# Minibinder designs against peroxisomal membrane protein PMP27

The target is peroxisomal membrane protein PMP27 from the Fusarium solani species complex.

Target sequence: MANDTLSLLGCLSAPAGRDKTVRLLHHLAHFYSWYLVRSNGSPSSTAACTLAQKHTAISLKVLRFGSFVFPLKAAVDTASNAKGMAPILRYATIGKHLGIAGYLALDMATLLDLADIRKWDKAATTQREAFRFWAISVLFSIVEQLYTLRRLSLIKIDKGEGEGAVEVKRISRQRSIAKRQLVCDLCDIIVSNAAMGSITLNGGLVGLLGAFSCALNIYGQWKEV

Starting minibinder: MKKEYIFFLIMLYAVYKETSDDDDEEEVEKFKEYILEMIEKVKKSDPLGQIIIVIIAILKVLQ

Predicted structure:
């Protein structure tokens, strides 16, 4: 009971937990803005929703400011700490972290422009490059999850009958985690390509996909607490 | 994203070659030809098609 309360408080007090909550709100605002335009909603409601979308985006940049160093460290740790790690998994994990690092570095560069504190001519181009790095990181994550699912499939229960119930449960848990992340990644590859302008999609659909991916990620995080 | 997808396909080939045994040189050449074909398809496809091609290539590597 006390450990569960402390675990919940630790999760909610962590910047990562707040990041995901604000990201969910951003995608919901994106969807609702599209809905209001589509349904001929009042101009004041549409403007308020658009501002919410903008301010959640600003909040995300503030929360992530300078955080690109953490993915860089993770990439170096993966490269140095390759104990029996399959080469494809190692390269995919490194690529994922480097893509996230590039995304975060470029994303923070556009903060002052988005906040209307200092406008910058190349801010839109820089933001599109940031989304490109995000899309690349998602590609590497897809490789990571697909490899994990294949490896877990090959292990199976051949050794695990009888007293192997704990091992079966752990394999099933790892499979579920990888499946959830893969679904998130499949959504995110479309969302990131739409965000950088590579794919032209209905704004409501993009908002729904982003919200679904974020909600599924939050659910997975809570399930593991 | 066309150039990035092509680069990613080249990386898939490089990883496949690096993880292959010396005795699998014919399989590596077959995979090289497959990747070159996929690169040509990426050059001719729309963005959604490009994503699909890359995902299929990932599944092929992991086969």
């Amino acid at each position: 009971m006390a450990n569960d309360t402390l675990s919940l408080l630790g999760c909610l007090s962590a910047p990562a937990g707040r990041d995901k909550t604000v990201r969910l709100l951003h995608h919901l605002a994106h969807f609702y803005s599209w809905y209001l335009v589509r349904s001929n909603g009042s101009p004041s409601s549409t403007a308020a929703c658009t501002l919410a979308q903008k301010h959640t985006a600003i909040s995300l940049k503030v929360l992530r400011f300078g955080s690109f160093v953490f993915p860089l460290k993770a990439a170096v740790d993966t490269a140095s700490n390759a104990k029996g790690m399959a080469p494809i998994l190692r390269y995919a994990t490194i690529g994922k972290h480097l893509g996230i690092a590039g995304y975060l570095a470029l994303d923070m560069a556009t903060l002052l422009d988005l906040a209307d504190i200092r406008k910058w001519d190349k801010a839109a181009t820089t933001q599109r490059e940031a989304f490109r790095f995000w899309a690349i990181s998602v590609l590497f994550s897809i490789v990571e999850q697909l490899y994990t699912l294949r490896r877990l499939s090959l292990i199976k229960i051949d050794k695990g009958e009888g007293e192997g119930a704990v091992e079966v449960k752990r394999i099933s848990r790892q499979r579920s985690i990888a499946k959830r992340q893969l679904v998130c990644d499949l959504c995110d590859i479309i969302v990131s390509n739409a965000a950088m302008g590579s794919i032209t999609l209905n704004g409501g659909l993009v908002g729904l996909l982003g919200a679904f991916s974020c909600a599924l990620n939050i659910y997975g995080q809570w399930k593991e607490v | 994203m066309k150039k990035e997808y092509i680069f990613f396909l080249i990386m898939l080939y490089a990883v496949y070659k690096e993880t292959s045994d010396d005795d699998d040189e014919e399989e590596v050449e077959k995979f090289k030809e497959y990747i070159l074909e996929m690169i040509e398809k990426v050059k001719k496809s729309d963005p959604l098609g490009q994503i699909i091609i890359v995902i299929i290539a990932i599944l092929k590597v992991l086969q």

All structures and outcomes here come from computed models of the binding interface, not from measurements.

## Tyrosine 5 to glutamine, phenylalanine 8 to tryptophan

The starting minibinder is the first reference. In its first helix, Tyr5 rests against target Leu139 and hydrogen-bonds to Asn193, while Phe8 contacts target Leu139 and Phe140. The design scores below the reference, with no reliable placement on the target. Glutamine may offer too little nonpolar surface, or tryptophan may be too bulky.

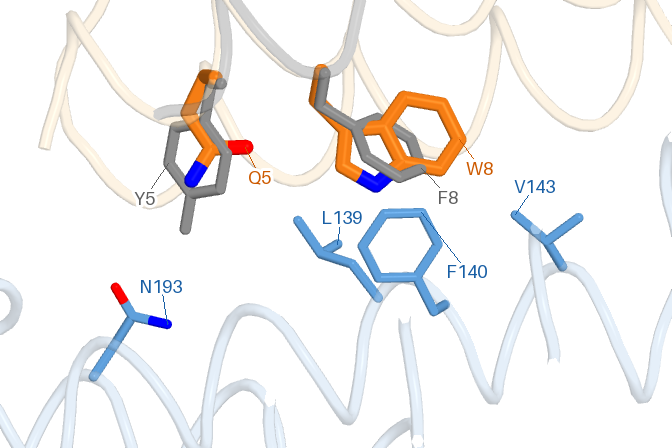
Tyrosine 5 to glutamine and phenylalanine 8 to tryptophan, overlaid on the reference pose near target Leu139, Phe140 and Asn193, with old side chains gray, new ones orange and target residues blue. The close-ups each come from a single predicted structure, whose polar contacts are dashed; a bond that most other predictions lack is treated as absent in the text.

## Glutamate 4 to aspartate, isoleucine 58 to leucine

Binder Glu4 forms a salt bridge with target Arg132 and touches Ile136. Binder Ile58, in the third helix, meets target Val143. Although both changes are conservative, predicted affinity is lower and the binding pose is uncertain. Aspartate's shorter reach or leucine's different branching could be responsible.

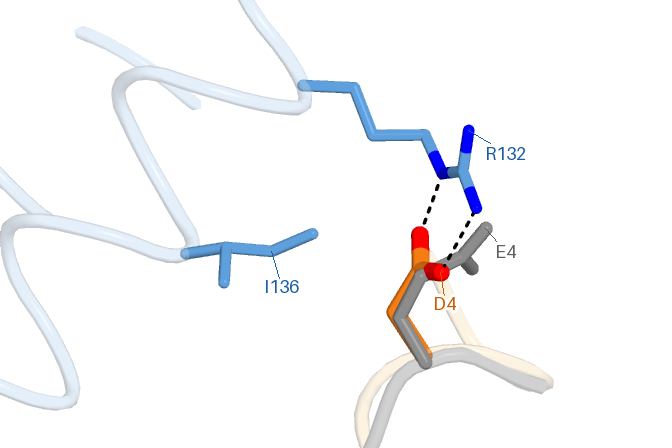
Glutamate 4 to aspartate, with target Arg132 and Ile136.

## Glutamate 4 to glycine, isoleucine 58 to arginine

These changes replace the same binder residues, the partners of target Arg132 and Val143. The design ranks lower, and the model cannot place it with confidence. Glycine cannot form the salt bridge and tends to loosen helices, while arginine brings charge to a nonpolar contact. Either could be costly.

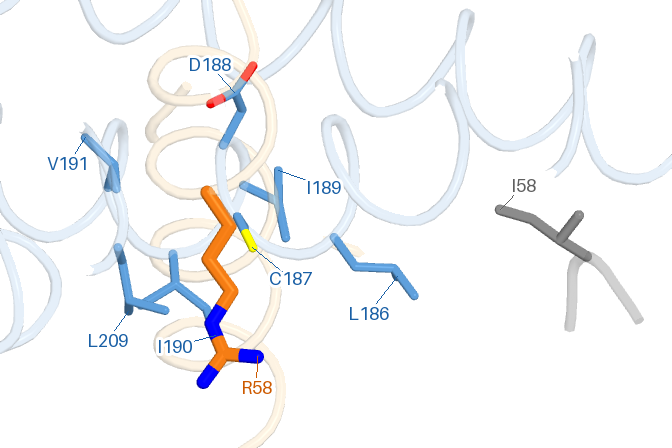
Isoleucine 58 to arginine, overlaid on the reference pose near target Leu186, Ile189 and Ile190.

## Tyrosine 5 to arginine, valine 61 to alanine

Binder Tyr5 contacts target Leu139 and Asn193, whereas Val61, in the third helix, only grazes target Ile88. The pair comes out behind in the prediction, without a dependable pose. Trading a ring for a charge beside Leu139 is a plausible cause, though alanine may contribute.

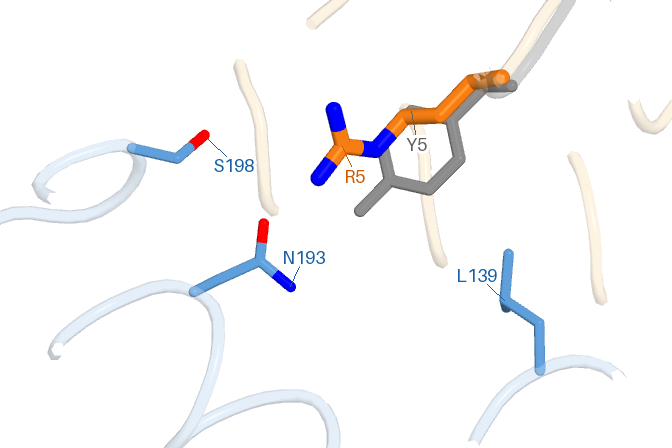
Tyrosine 5 to arginine, overlaid on the reference pose with target Leu139, Asn193 and Ser198.

## Glutamate 18 to phenylalanine

Glu18, in the binder's first helix, lies against target Tyr91 and hydrogen-bonds to it. With phenylalanine here, predicted affinity is lower and the placement becomes unreliable. The new ring cannot make that hydrogen bond and may fit less easily than a flexible polar chain.

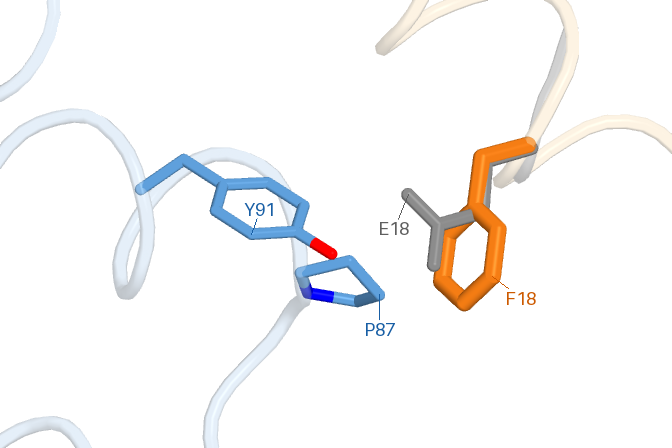
Glutamate 18 to phenylalanine, overlaid on the reference pose with target Pro87 and Tyr91.

## Leucine 59 to tyrosine

Leu59, in the binder's third helix, touches target Leu146. The design scores about level with the reference and is not carried forward. Tyr59 has no consistent contact with the target, but binder Phe8 picks up target Val143. That gain may offset the loss, or the Leu59 contact may matter little.

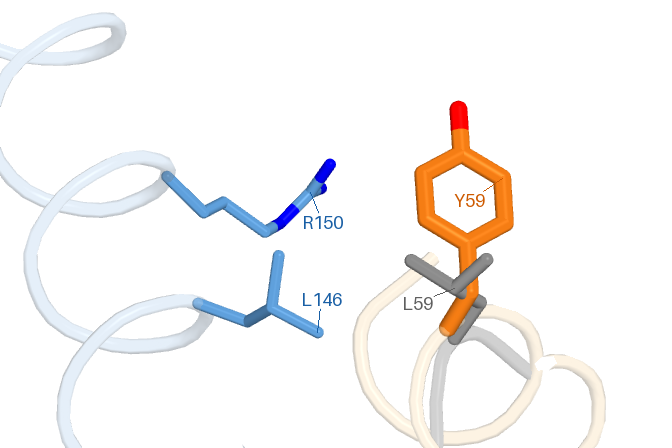
Leucine 59 to tyrosine, with target Leu146 and Arg150.

## Valine 61 to leucine

Binder Val61 makes only glancing contact with target Ile88. With leucine in its place, predicted affinity is higher, and this design becomes the reference. Leu61 has no persistent target contact itself, but its binder neighbor Leu62 now reaches target Ile88. The benefit is probably indirect: leucine favors helices more than valine does and may settle the end of the third helix.

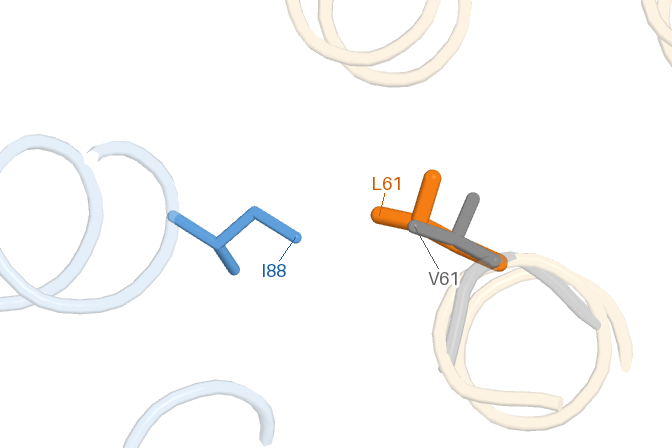
Valine 61 to leucine, with target Ile88.

## Lysine 41 to isoleucine

Lys41 sits in the binder's second helix and has no lasting contact with the target. The design ranks below the reference, and its pose is uncertain. Interface contacts do not explain this. Replacing a charged, helix-friendly residue with a branched nonpolar one may disturb the binder's own fold.

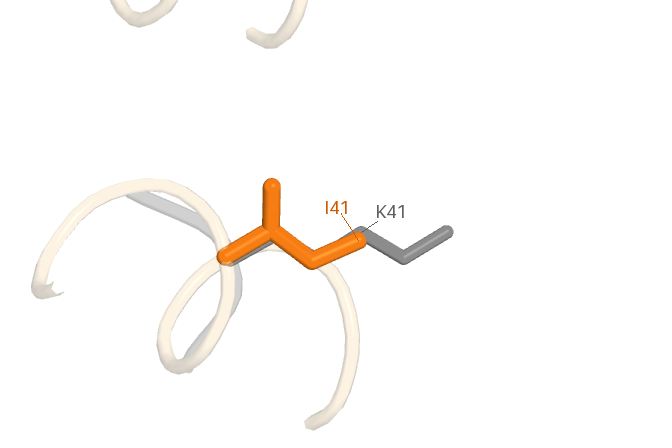
Lysine 41 to isoleucine, with no target residue close enough to draw.

## Phenylalanine 8 to valine, isoleucine 51 to serine

Binder Phe8 lies against target Leu139 and Phe140, and Ile51, in the third helix, against target Ile189. Predicted affinity is far lower, and no convincing pose emerges. Both replacements are smaller and serine is polar, so the design probably loses hydrophobic contact on both helices at once.

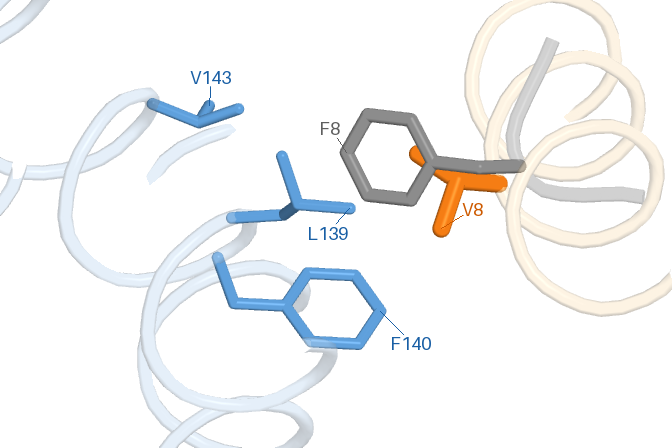
Phenylalanine 8 to valine, with target Leu139, Phe140 and Val143.

## Glutamate 18 to arginine, isoleucine 51 to asparagine

Binder Glu18 hydrogen-bonds to target Tyr91, and Ile51 covers target Ile189. This design comes out far behind in the prediction, with no trustworthy placement. Asparagine is a poor partner for an isoleucine side chain, but the pair alone cannot separate that from the charge reversal at position 18.

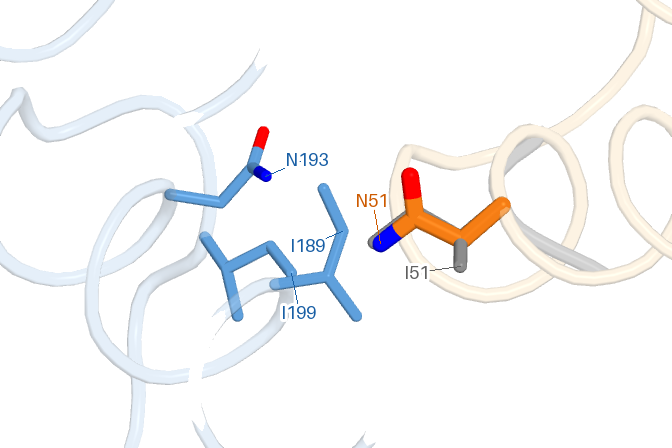
Isoleucine 51 to asparagine, overlaid on the reference pose with target Ile189, Asn193 and Ile199.

## Tyrosine 5 to phenylalanine, phenylalanine 8 to asparagine

Both binder rings touch target Leu139, with Tyr5 also bonding to target Asn193 and Phe8 reaching Phe140. The result scores far below the reference and lacks a reliable pose. Position 5 loses only a hydroxyl, while position 8 trades its whole ring for a small polar group, making asparagine the likelier cause.

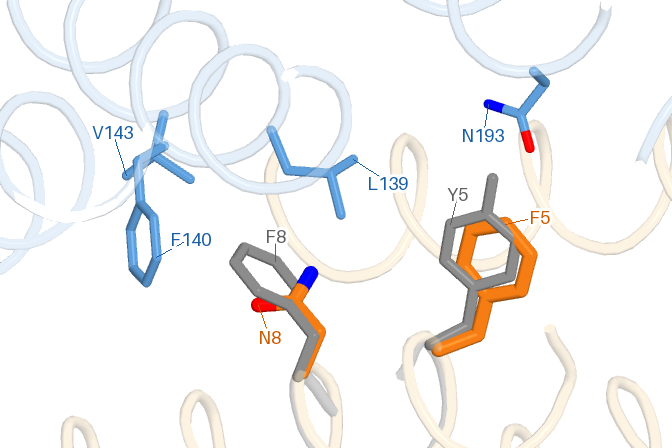
Tyrosine 5 to phenylalanine and phenylalanine 8 to asparagine, overlaid on the reference pose near target Leu139, Phe140 and Asn193.

## Valine 15 to alanine

Val15, in the binder's first helix, nestles against target Ile88 and Tyr91. Shortening it gives a lower predicted affinity. Ala15 makes no regular contact with the target, binder Glu18 loses its hydrogen bond and packing with Tyr91, and binder Leu62 loses Ile88. Valine's bulk seems to hold this region together, supporting contacts beyond its own.

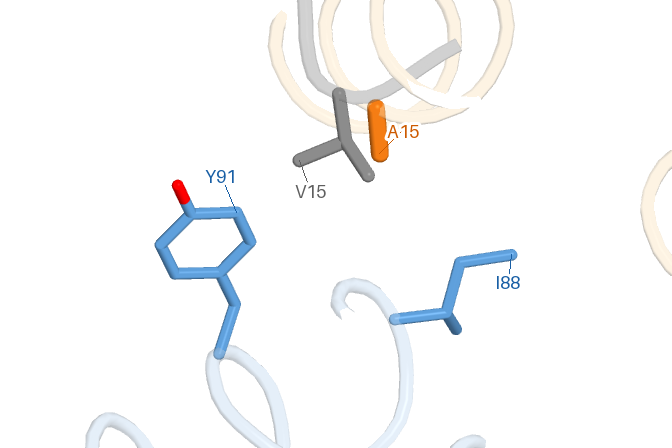
Valine 15 to alanine, with target Ile88 and Tyr91.

## Glutamate 18 to tyrosine

Binder Glu18 is the hydrogen-bonding partner of target Tyr91. The tyrosine design ranks far lower, and the model is unsure where it sits. Tyrosine can hydrogen-bond, yet it shares phenylalanine's rigid ring, which suggests that shape matters here as well as polarity.

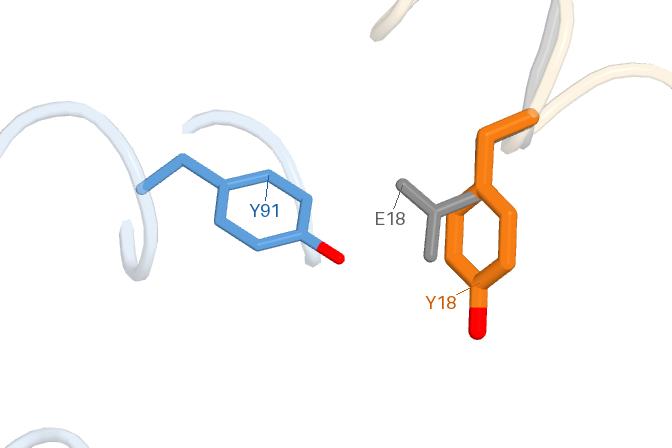
Glutamate 18 to tyrosine, overlaid on the reference pose with target Tyr91.

## Phenylalanine 8 to glutamine, glutamate 18 to alanine

Binder Phe8 contacts target Leu139 and Phe140, while Glu18 engages target Tyr91. Predicted affinity falls far below that of the reference, and the pose is unresolved. The design gives up both an aromatic contact and a hydrogen-bonding group, and their separate costs are unknown.

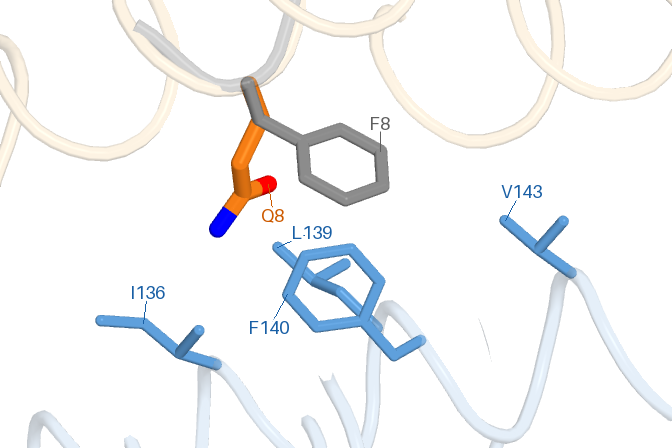
Phenylalanine 8 to glutamine, overlaid on the reference pose with target Ile136, Leu139, Phe140 and Val143.

## Proline 47 to glycine, leucine 62 to phenylalanine

At the start of the binder's third helix, Pro47 touches target Ser198. At the far end, Leu62 contacts target Ile88, Leu146 and Tyr147, with a backbone hydrogen bond to Arg150. The design scores above the reference and replaces it, so both changes carry forward.

Gly47 only brushes target Ser198 and Ile199. Phe62 keeps the nonpolar partners, adds target Val143, and lies against Arg150 without the hydrogen bond. Binder Glu4 also picks up contact with target Ile136. The larger ring may fill this patch better in the current pose, though glycine's flexibility could also help.

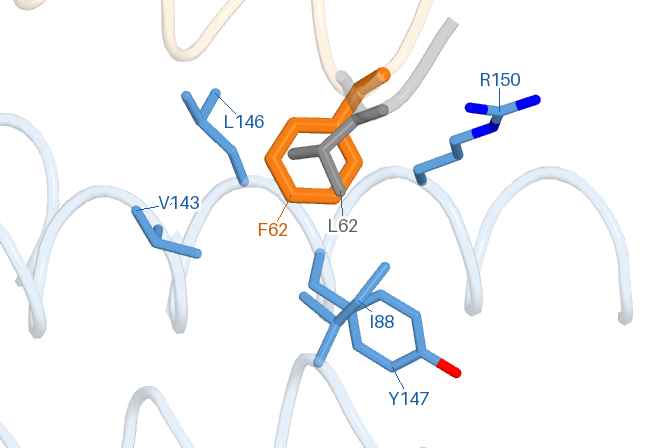
Leucine 62 to phenylalanine, with target Ile88, Val143, Leu146, Tyr147 and Arg150.

## Glutamate 18 to arginine

Binder Glu18 still hydrogen-bonds to target Tyr91. With arginine, predicted affinity is essentially unchanged, and the reference keeps glutamate. Arg18 also hydrogen-bonds to Tyr91, so a long, flexible polar chain of either charge appears to serve. This points toward Asn51 as the problem in the earlier pairing, although that design had a different reference.

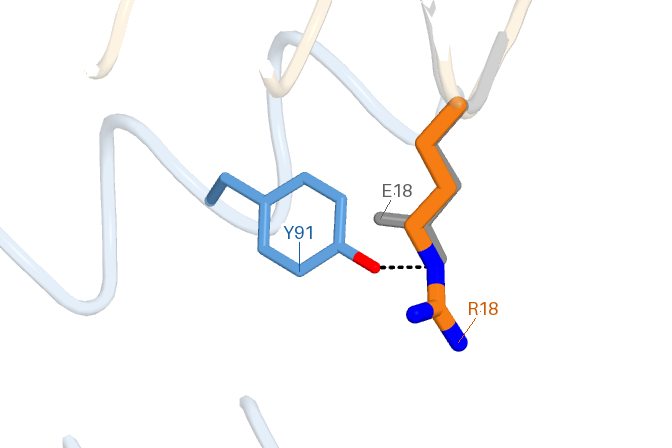
Glutamate 18 to arginine, with target Tyr91.

## Tyrosine 5 to glutamate, leucine 61 to glycine

Binder Tyr5 contacts target Leu139 and Asn193, and Leu61 now lightly touches target Arg150. The design ranks far below the reference, with no credible pose. Glutamate puts charge beside a hydrophobic residue and glycine may fray the third helix, so either could account for the drop.

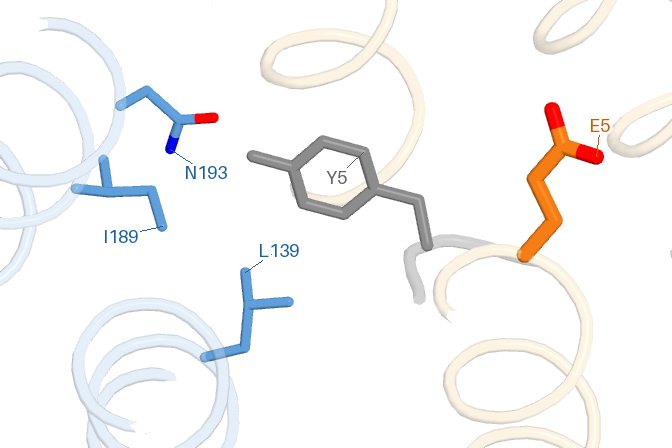
Tyrosine 5 to glutamate, overlaid on the reference pose with target Leu139, Ile189 and Asn193.

## Tyrosine 5 to phenylalanine, phenylalanine 62 to asparagine

Binder Tyr5 rests on target Leu139 and hydrogen-bonds to Asn193. Binder Phe62 spans target Ile88, Val143, Leu146, Tyr147 and Arg150. This design comes out far ahead in the prediction and becomes the reference.

The binder shifts on the target. Phe5 gives up the hydrogen bond and contacts target Leu139 and Ile189, while Asn62 only skims target Leu146 and Leu182. Binder Phe8 gains target Ile142, Met11 gains Val143, and Val15 gains Tyr147. In exchange, binder Met1 leaves target Arg132, Phe8 leaves Phe140, and Thr19 leaves Pro87.

Removing the hydroxyl may let ring 5 settle on a more hydrophobic spot, and removing ring 62 may make room for the first helix near Val143 and Tyr147. Neither change is tested alone, so the credit belongs to the pair.

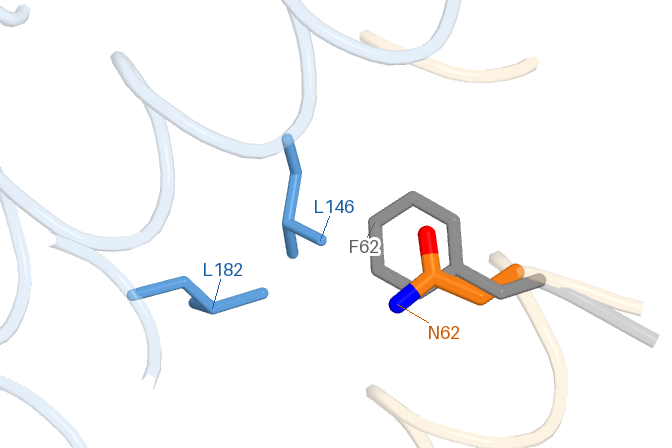
Phenylalanine 62 to asparagine, with the previous binder overlaid on the new pose beside target Leu146 and Leu182.

## The best design

The last design is the best overall, ranking far above the start with a confidently predicted interface. It carries tyrosine 5 to phenylalanine, proline 47 to glycine, valine 61 to leucine and leucine 62 to asparagine.

Final minibinder: MKKEFIFFLIMLYAVYKETSDDDDEEEVEKFKEYILEMIEKVKKSDGLGQIIIVIIAILKLNQ

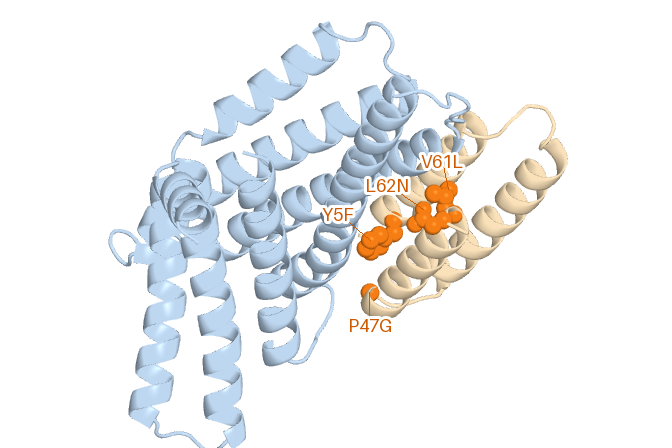
The final complex, with the target pale blue, the binder pale orange and side chains that differ from the start as orange spheres.

## What the predictions favor against PMP27

The predictions favor a largely hydrophobic face built from the binder's first and third helices. At its center, binder Phe5, Phe7, Phe8 and Met11 cover target Leu139, Phe140, Ile142, Val143 and Ile189. Binder Val15 meets target Ile88 and Tyr147, Ile51 meets Asn193 and Ile199, and Ile58 meets Ile142 and Leu146. The models favor phenylalanine at binder positions 5 and 8 and branched nonpolar side chains at 15, 51 and 58.

Polar contacts flank this face. Binder Glu4 forms a salt bridge with target Arg132, while Thr19 and the Leu61 backbone hydrogen-bond to target Arg150. Leucine is preferred to valine at binder position 61. The needs of position 62 appear to depend on the pose, since phenylalanine and asparagine each feature in an improved design.

The predictions argue against aromatic rings at binder position 18, alanine at 15 and isoleucine at 41. They also discourage shortening Glu4, replacing Phe8, and putting charged or small polar side chains at 5, 51 or 58, although that evidence comes from paired changes.